Residue replacements in a minibinder against prefoldin subunit beta

The target was prefoldin subunit beta from the TACK group, with the sequence: MGETIPPALQEEIARIQQIQQTLQAVSLQRQQLELELMGIDRAVSELDRLTDDAIVYKSVGSLLIRSTRQTLLQELRERKELLNMRVATLTRQEERARERLKDSQQRLQEKLRLSNIAP

The starting binder had the sequence: DSDESEVEFIKIIISALQQVYQENPGSPETRKFIRKILKYLMKKFPGNPEVQKMLRKFLKMLQ

In silico complex, binder last:
Amino acid sequence: MGETIPPALQEEIARIQQIQQTLQAVSLQRQQLELELMGIDRAVSELDRLTDDAIVYKSVGSLLIRSTRQTLLQELRERKELLNMRVATLTRQEERARERLKDSQQRLQEKLRLSNIAP
Amino acid sequence: DSDESEVEFIKIIISALQQVYQENPGSPETRKFIRKILKYLMKKFPGNPEVQKMLRKFLKMLQ
Repeated sequence: MGETIPPALQEEIARIQQIQQTLQAVSLQRQQLELELMGIDRAVSELDRLTDDAIVYKSVGSLLIRSTRQTLLQELRERKELLNMRVATLTRQEERARERLKDSQQRLQEKLRLSNIAP
Repeated sequence: DSDESEVEFIKIIISALQQVYQENPGSPETRKFIRKILKYLMKKFPGNPEVQKMLRKFLKMLQ
């Protein structure tokens, strides 16, 4: 037979674990998008150094496809705007998960105190 | 990484247990209760050496 930990305490411990797993997954997603944004910023900076008649290429799968400076800048700016919106959403999800985590920690404290008194 | 997630989860639980301990540091009942919870957690994460290390460290402190 297992340990005699009260079910309410087991439930709160499991909830904290679930919230922590969600927080880690969301944080990793946000970090991936922020790395892509850094790459976009670097590409825009390089394109800004070129003239409009420069020959430029974009990578599509394993292919390099010829494009124009203006076309790539427009595409990168549109993608940057989309990724910024997604990062903002994930940031809000992280904040909400952290709030739920704090709430669950407080409930755990309360349940621990009650279980200590009523063994 | 799920191992890192487990480590962060255990840190949260240990922090809560430390606070309960600090409220009643001389209580044998409190130490026994906390020890019971630590052993329960050790059984839940048998394949995570970092978690085992953290839990054993706290158990030794409770002696």

All structures and changes in binding were computed predictions, not laboratory measurements.

The first round combined E8→K, I12→S and Y40→T in the binder, and was flagged for a large predicted loss of affinity. On the first helix, E8 had rested against target Q20, and I12 against target I16, L101 and Q105; on the second, Y40 had covered target E3, I5 and Q10. The variant could not be placed reliably. Shrinking I12 and Y40 probably cost packing, although their effects could not be separated from the charge reversal. The starting binder remained the working design.

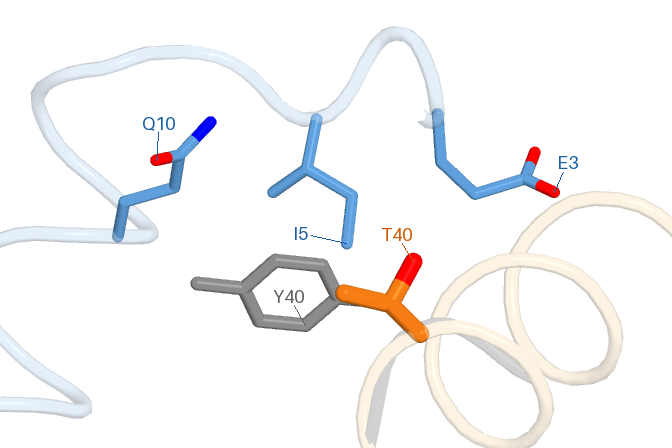
Y40→T with the variant laid onto the earlier pose, showing the old side chain in gray, the new one in orange and target E3, I5 and Q10 in blue. The close-ups each come from a single predicted structure, whose polar contacts are dashed; the text goes by what most predictions agree on, which may be fewer bonds.

Taken alone in round 2, I12→Q was predicted to bind less tightly than the working design and was set aside. No dependable bound structure emerged, but a polar amide would plausibly be a poor substitute for isoleucine beside the hydrocarbon side chains of target I16 and L101.

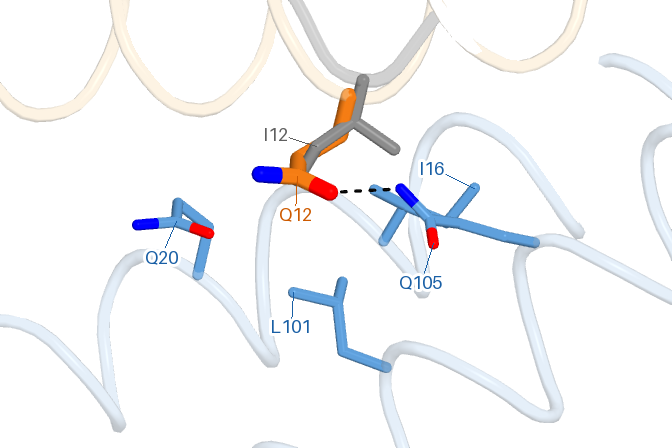
I12→Q beside target I16, Q20, L101 and Q105.

With I12→Y in round 3, modelled binding came out far weaker, and the working design stood. Where the tyrosine would sit was uncertain. Its flat, rigid ring may have fitted badly among target I16, L101 and Q105, which had accommodated a compact, branched side chain.

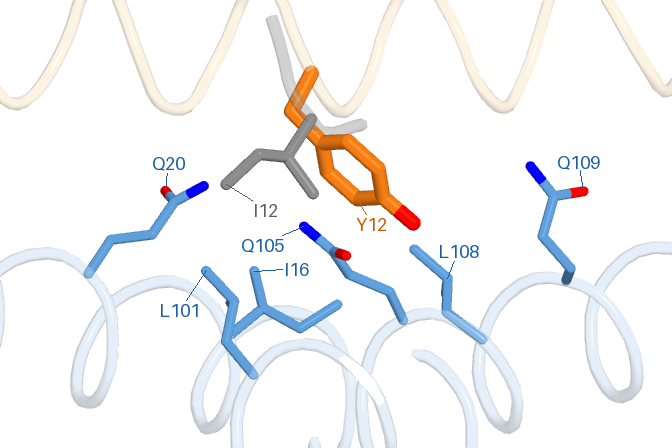
I12→Y among target I16, Q20, L101, Q105, L108 and Q109.

Round 4 modified the binder through F9→Q, I12→V and Q19→R, and its predicted affinity fell sharply. All three lay on the first helix, where F9 had spanned target I13, I16, Q17 and Q20, and Q19 had hydrogen-bonded to target Q109. Losing the nonpolar ring was a plausible cause, but the new contacts were unresolved and no replacement was isolated. None was kept.

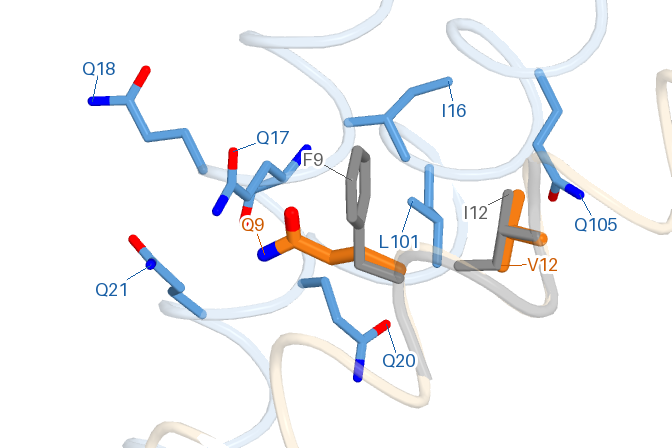
F9→Q and I12→V laid onto the earlier pose, near target I16, Q17, Q20, L101 and Q105.

In round 5, F9→D, E23→K and K44→R left the binder's computed hold on the target much looser, and were discarded. Without a reliable pose, the explanation rested on the old contacts. Aspartate would bring a charge near target I13 and I16, while lysine would turn the salt bridge between E23 and target R113 into a meeting of like charges. K44, on the second helix, had only grazed target Q17.

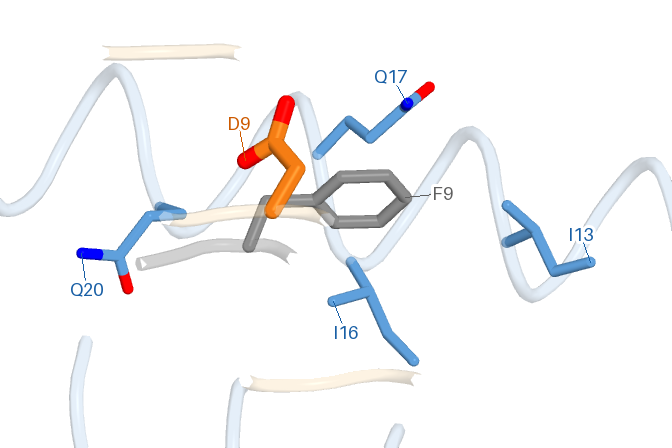
F9→D beside target I13, I16, Q17 and Q20.

The binder with D1→E, in round 6, was predicted to be comparable to the working design and did not displace it. In the loop at the start of the chain, a backbone hydrogen bond with target Q24 gave way to a marginal contact, suggesting that this bond contributed little.

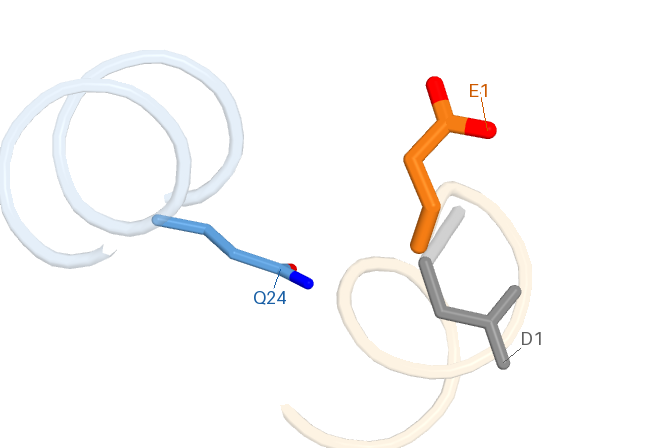
D1→E next to target Q24.

In round 7, I12→M, K36→M and K43→L were flagged for a steep drop in predicted affinity and were not adopted. On the second helix, K36 had only brushed target T4 and I5, and K43 had no consistent partner. Suspicion therefore fell on exchanging the well-packed I12 for a flexible methionine, although this could not be confirmed from a triple variant with no settled pose.

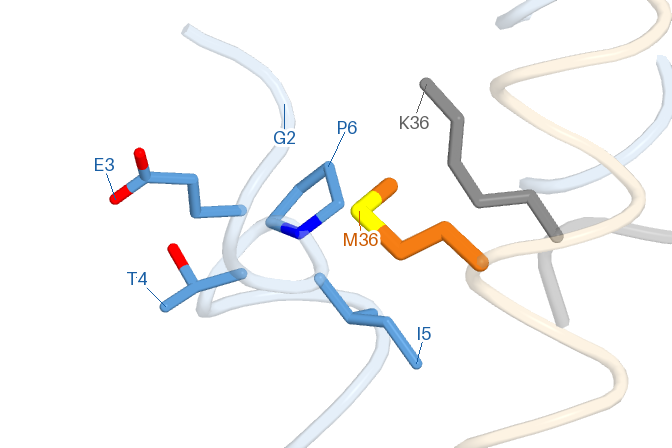
K36→M alongside target G2, E3, T4, I5 and P6.

Taken together in round 8, F9→Q, I12→S and K44→L were expected to bind far less tightly, and the working design was retained. F9 and I12 had both met target I16, so making both polar probably removed much of a shared hydrophobic patch. The variant's placement was unclear, as was any part played by leucine at the peripheral position 44.

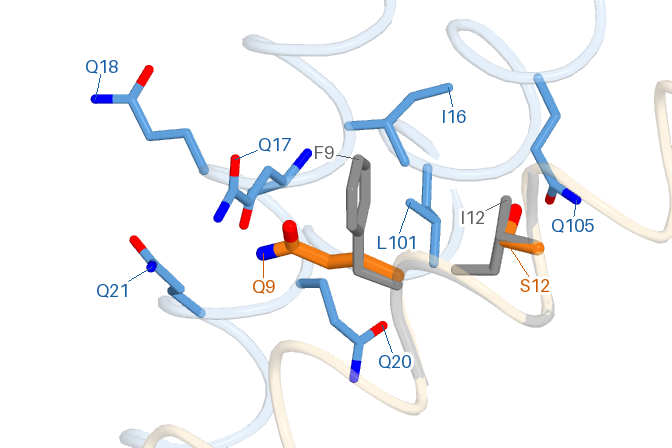
F9→Q and I12→S superimposed on the earlier pose, near target I16, Q17, Q20, L101 and Q105.

With K43→Y in round 9, predicted binding came out about equal, so lysine stayed. The tyrosine lay against target M1 and G2, where lysine had made no lasting contact. Chain ends are often mobile, which may explain why the added packing brought no evident benefit.

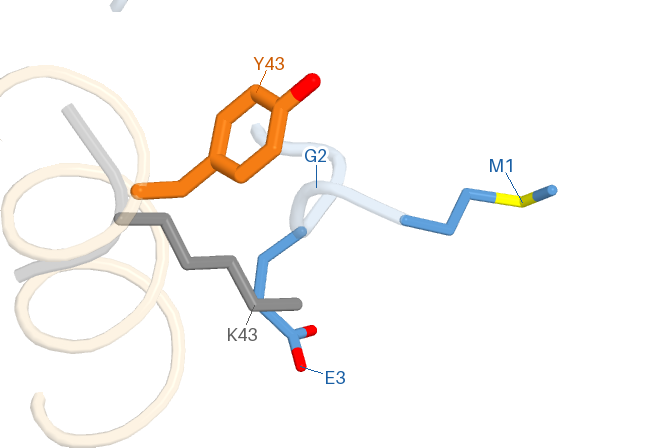
K43→Y near target M1, G2 and E3.

Round 10 altered the binder through I12→W, and its computed affinity fell, leaving isoleucine in place. The bound arrangement was uncertain, but tryptophan, like tyrosine, may have been too bulky for the site at target I16, L101 and Q105. Size could not be the whole explanation, since the smaller tyrosine had fared worse.

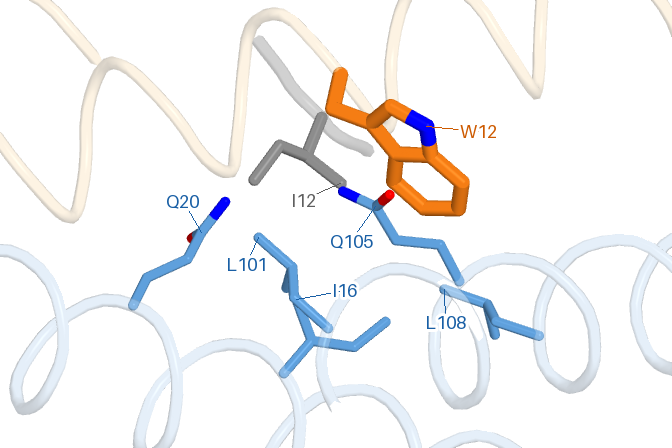
I12→W among target I16, Q20, L101, Q105 and L108.

In round 11, S5→N, E23→H and N24→Y left the modelled grip on the target looser, and were dropped. S5, on the first helix, had hydrogen-bonded to target Q24, E23 had paired with target R113, and the loop residue N24 had scarcely reached target N116. Histidine could not supply the negative charge for the salt bridge, a possible cause that the poorly defined complex left unconfirmed.

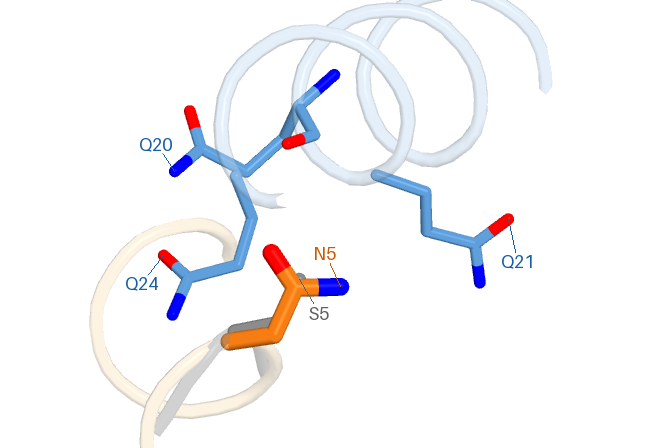
S5→N beside target Q20, Q21 and Q24.

The binder with E29→K, in round 12, was predicted to bind far more strongly and became the working design. Glutamate at this second-helix position had made only glancing contact with target N116, whereas lysine hydrogen-bonded to the backbone of target N116, I117 and A118. These residues lie where a target helix ends, and the free carbonyl oxygens at such an end would be expected to favor a positive hydrogen-bond donor over a carboxylate. Elsewhere, binder V20 gained packing against target N116, and binder K36 bonded to the backbone of target T4.

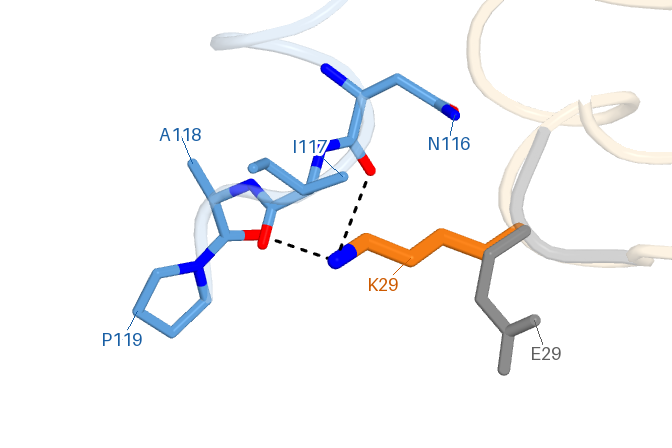
E29→K beside target N116, I117, A118 and P119.

In round 13, F9→M, I12→V and T30→L were flagged for a predicted gain in affinity, and all three joined K29 in the working design. M9 kept contact with target Q17 and Q20 but gave up target I13 and I16. V12 retained the partners of isoleucine and added a backbone hydrogen bond with target Q105. On the second helix, L30 still met target N116, now bonding through backbone, and also reached target L112.

Nearby, binder I13 gained target I13 and L108, and binder A16 gained target Q105, while binder L17, Q19 and V20 lost packing against target L112, Q109 and N116, respectively. The nonpolar surfaces may have settled into a better fit, but no single replacement could be credited.

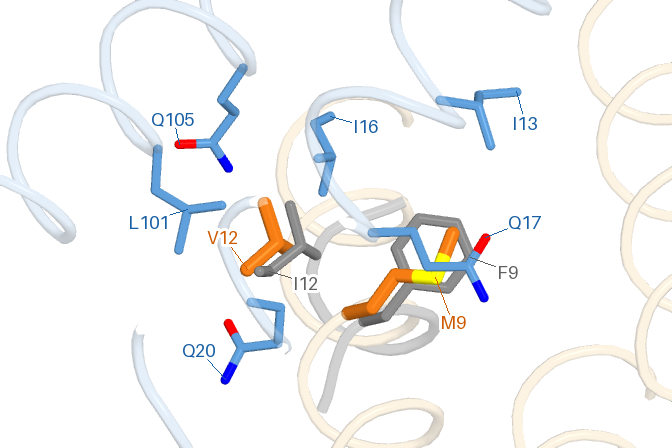
I12→V and F9→M among target I13, I16, Q17, Q20, L101 and Q105.

On its own in round 14, E8→N was predicted to bind about as tightly as the new working design and was not retained. Asparagine leaned on target Q20 as glutamate had, implying that this contact did not need a negative charge.

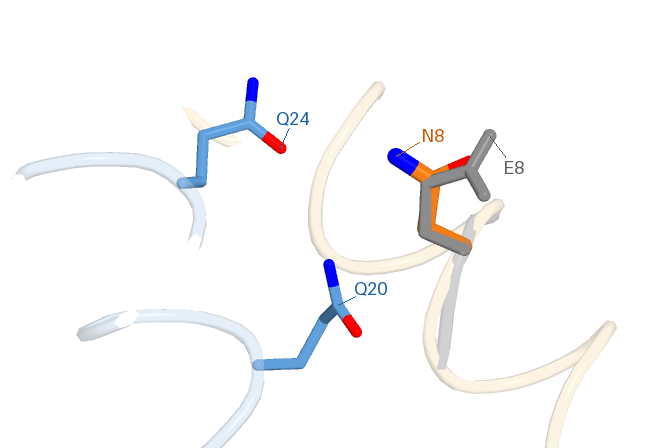
E8→N near target Q20 and Q24.

With S5→T in round 15, computed binding came out essentially level, and serine was kept. The hydrogen bonds with target Q24 were exchanged for packing against target Q20 and Q21. Either threonine's extra methyl group compensated for them, or neither interaction mattered much.

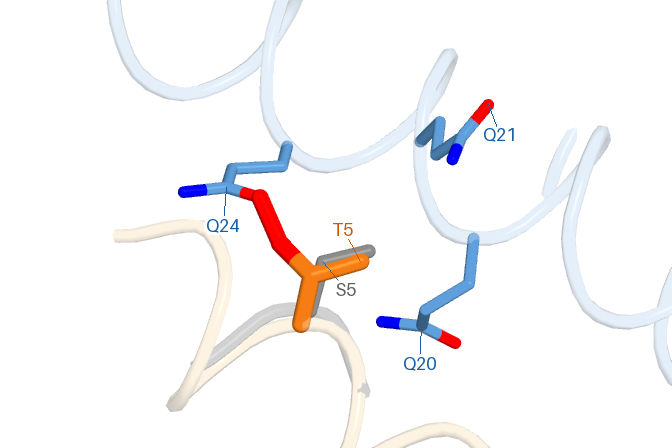
S5→T beside target Q20, Q21 and Q24.

Round 16 changed the second helix through I34→L, and predicted affinity held steady, so the working design stood. Leucine lost the contact of isoleucine with target L112. Binder L30 also left that residue, and binder A16 lost a backbone hydrogen bond with target Q109. Binder L17, however, regained target L112, perhaps offsetting these losses.

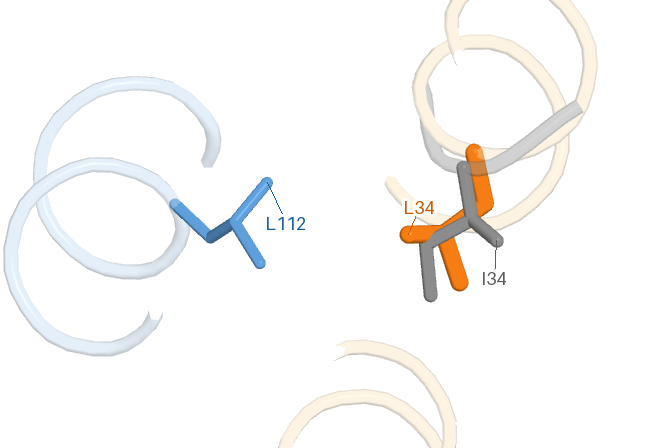
I34→L with target L112.

In round 17, D1→S left the modelled hold on the target as it was, and was not carried forward. The backbone hydrogen bond with target Q24 persisted. Together with the earlier glutamate variant, this suggested that the side chain here had little influence.

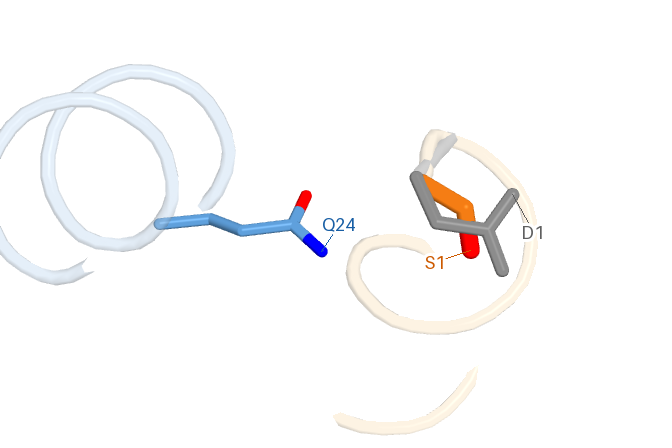
D1→S next to target Q24.

The binder with S5→F, S15→E and K29→E, in round 18, was predicted to be far weaker and was rejected. F5 traded hydrogen bonds with target Q24 for packing against target Q21 and Q24. On the same helix, E15 hydrogen-bonded to target Q105, which serine had only skimmed. E29 lost the lysine's packing against target N116 and its bond to the backbone of target A118, keeping only faint contact with target N116 and I117. Given round 12, this reversal was the likeliest cause, though it was not isolated here.

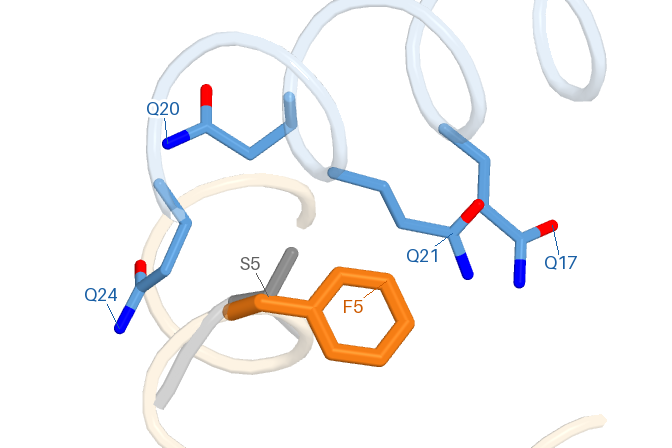
S5→F beside target Q17, Q20, Q21 and Q24.

In round 19, Y40→F registered as roughly neutral for predicted affinity, and tyrosine remained. Phenylalanine preserved the packing against target I5, Q10 and I13 and lost only target E3, which suggested that the hydroxyl group was dispensable.

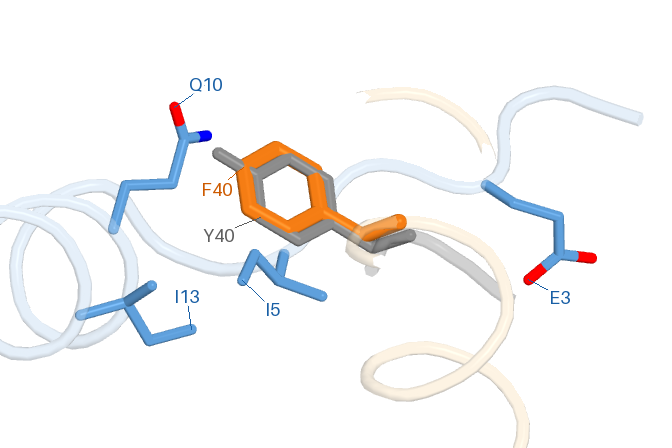
Y40→F among target E3, I5, Q10 and I13.

The best design overall was that of round 13, carrying F9→M, I12→V, E29→K and T30→L. Its interface was modelled with confidence, and it was predicted to bind far better than the starting binder.

Its sequence was: DSDESEVEMIKVIISALQQVYQENPGSPKLRKFIRKILKYLMKKFPGNPEVQKMLRKFLKMLQ

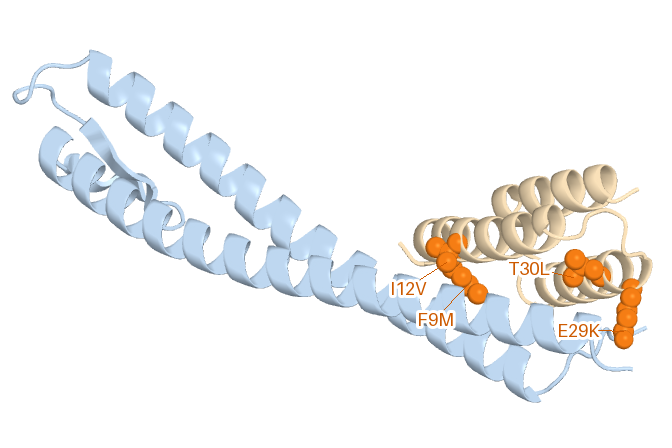
The whole final complex, with the target in pale blue, the binder in pale orange and the side chains that differ from the start as orange spheres.

The predictions most clearly favored lysine over glutamate at binder position 29, facing the target backbone around N116 to A118. They also favored a compact, branched, nonpolar residue at position 12, isoleucine or valine, against target I16, L101 and Q105. In the best design, hydrophobic packing continued through binder I13, V20, L30 and F33 onto target I13, L108 and L112. Phenylalanine or methionine served at binder position 9, and either tyrosine or phenylalanine at position 40. Keeping binder E23 opposite target R113 appeared prudent, although it was only ever replaced in combination.

Glutamine and large aromatic rings at binder position 12 were disfavored, as was every combination that made position 9 polar or charged. Single replacements at positions 1, 5, 8, 34 and 43 made little predicted difference. The favored binder thus paired a closely fitted nonpolar face along the target's helices with a positive hydrogen-bond donor at the end of one of them.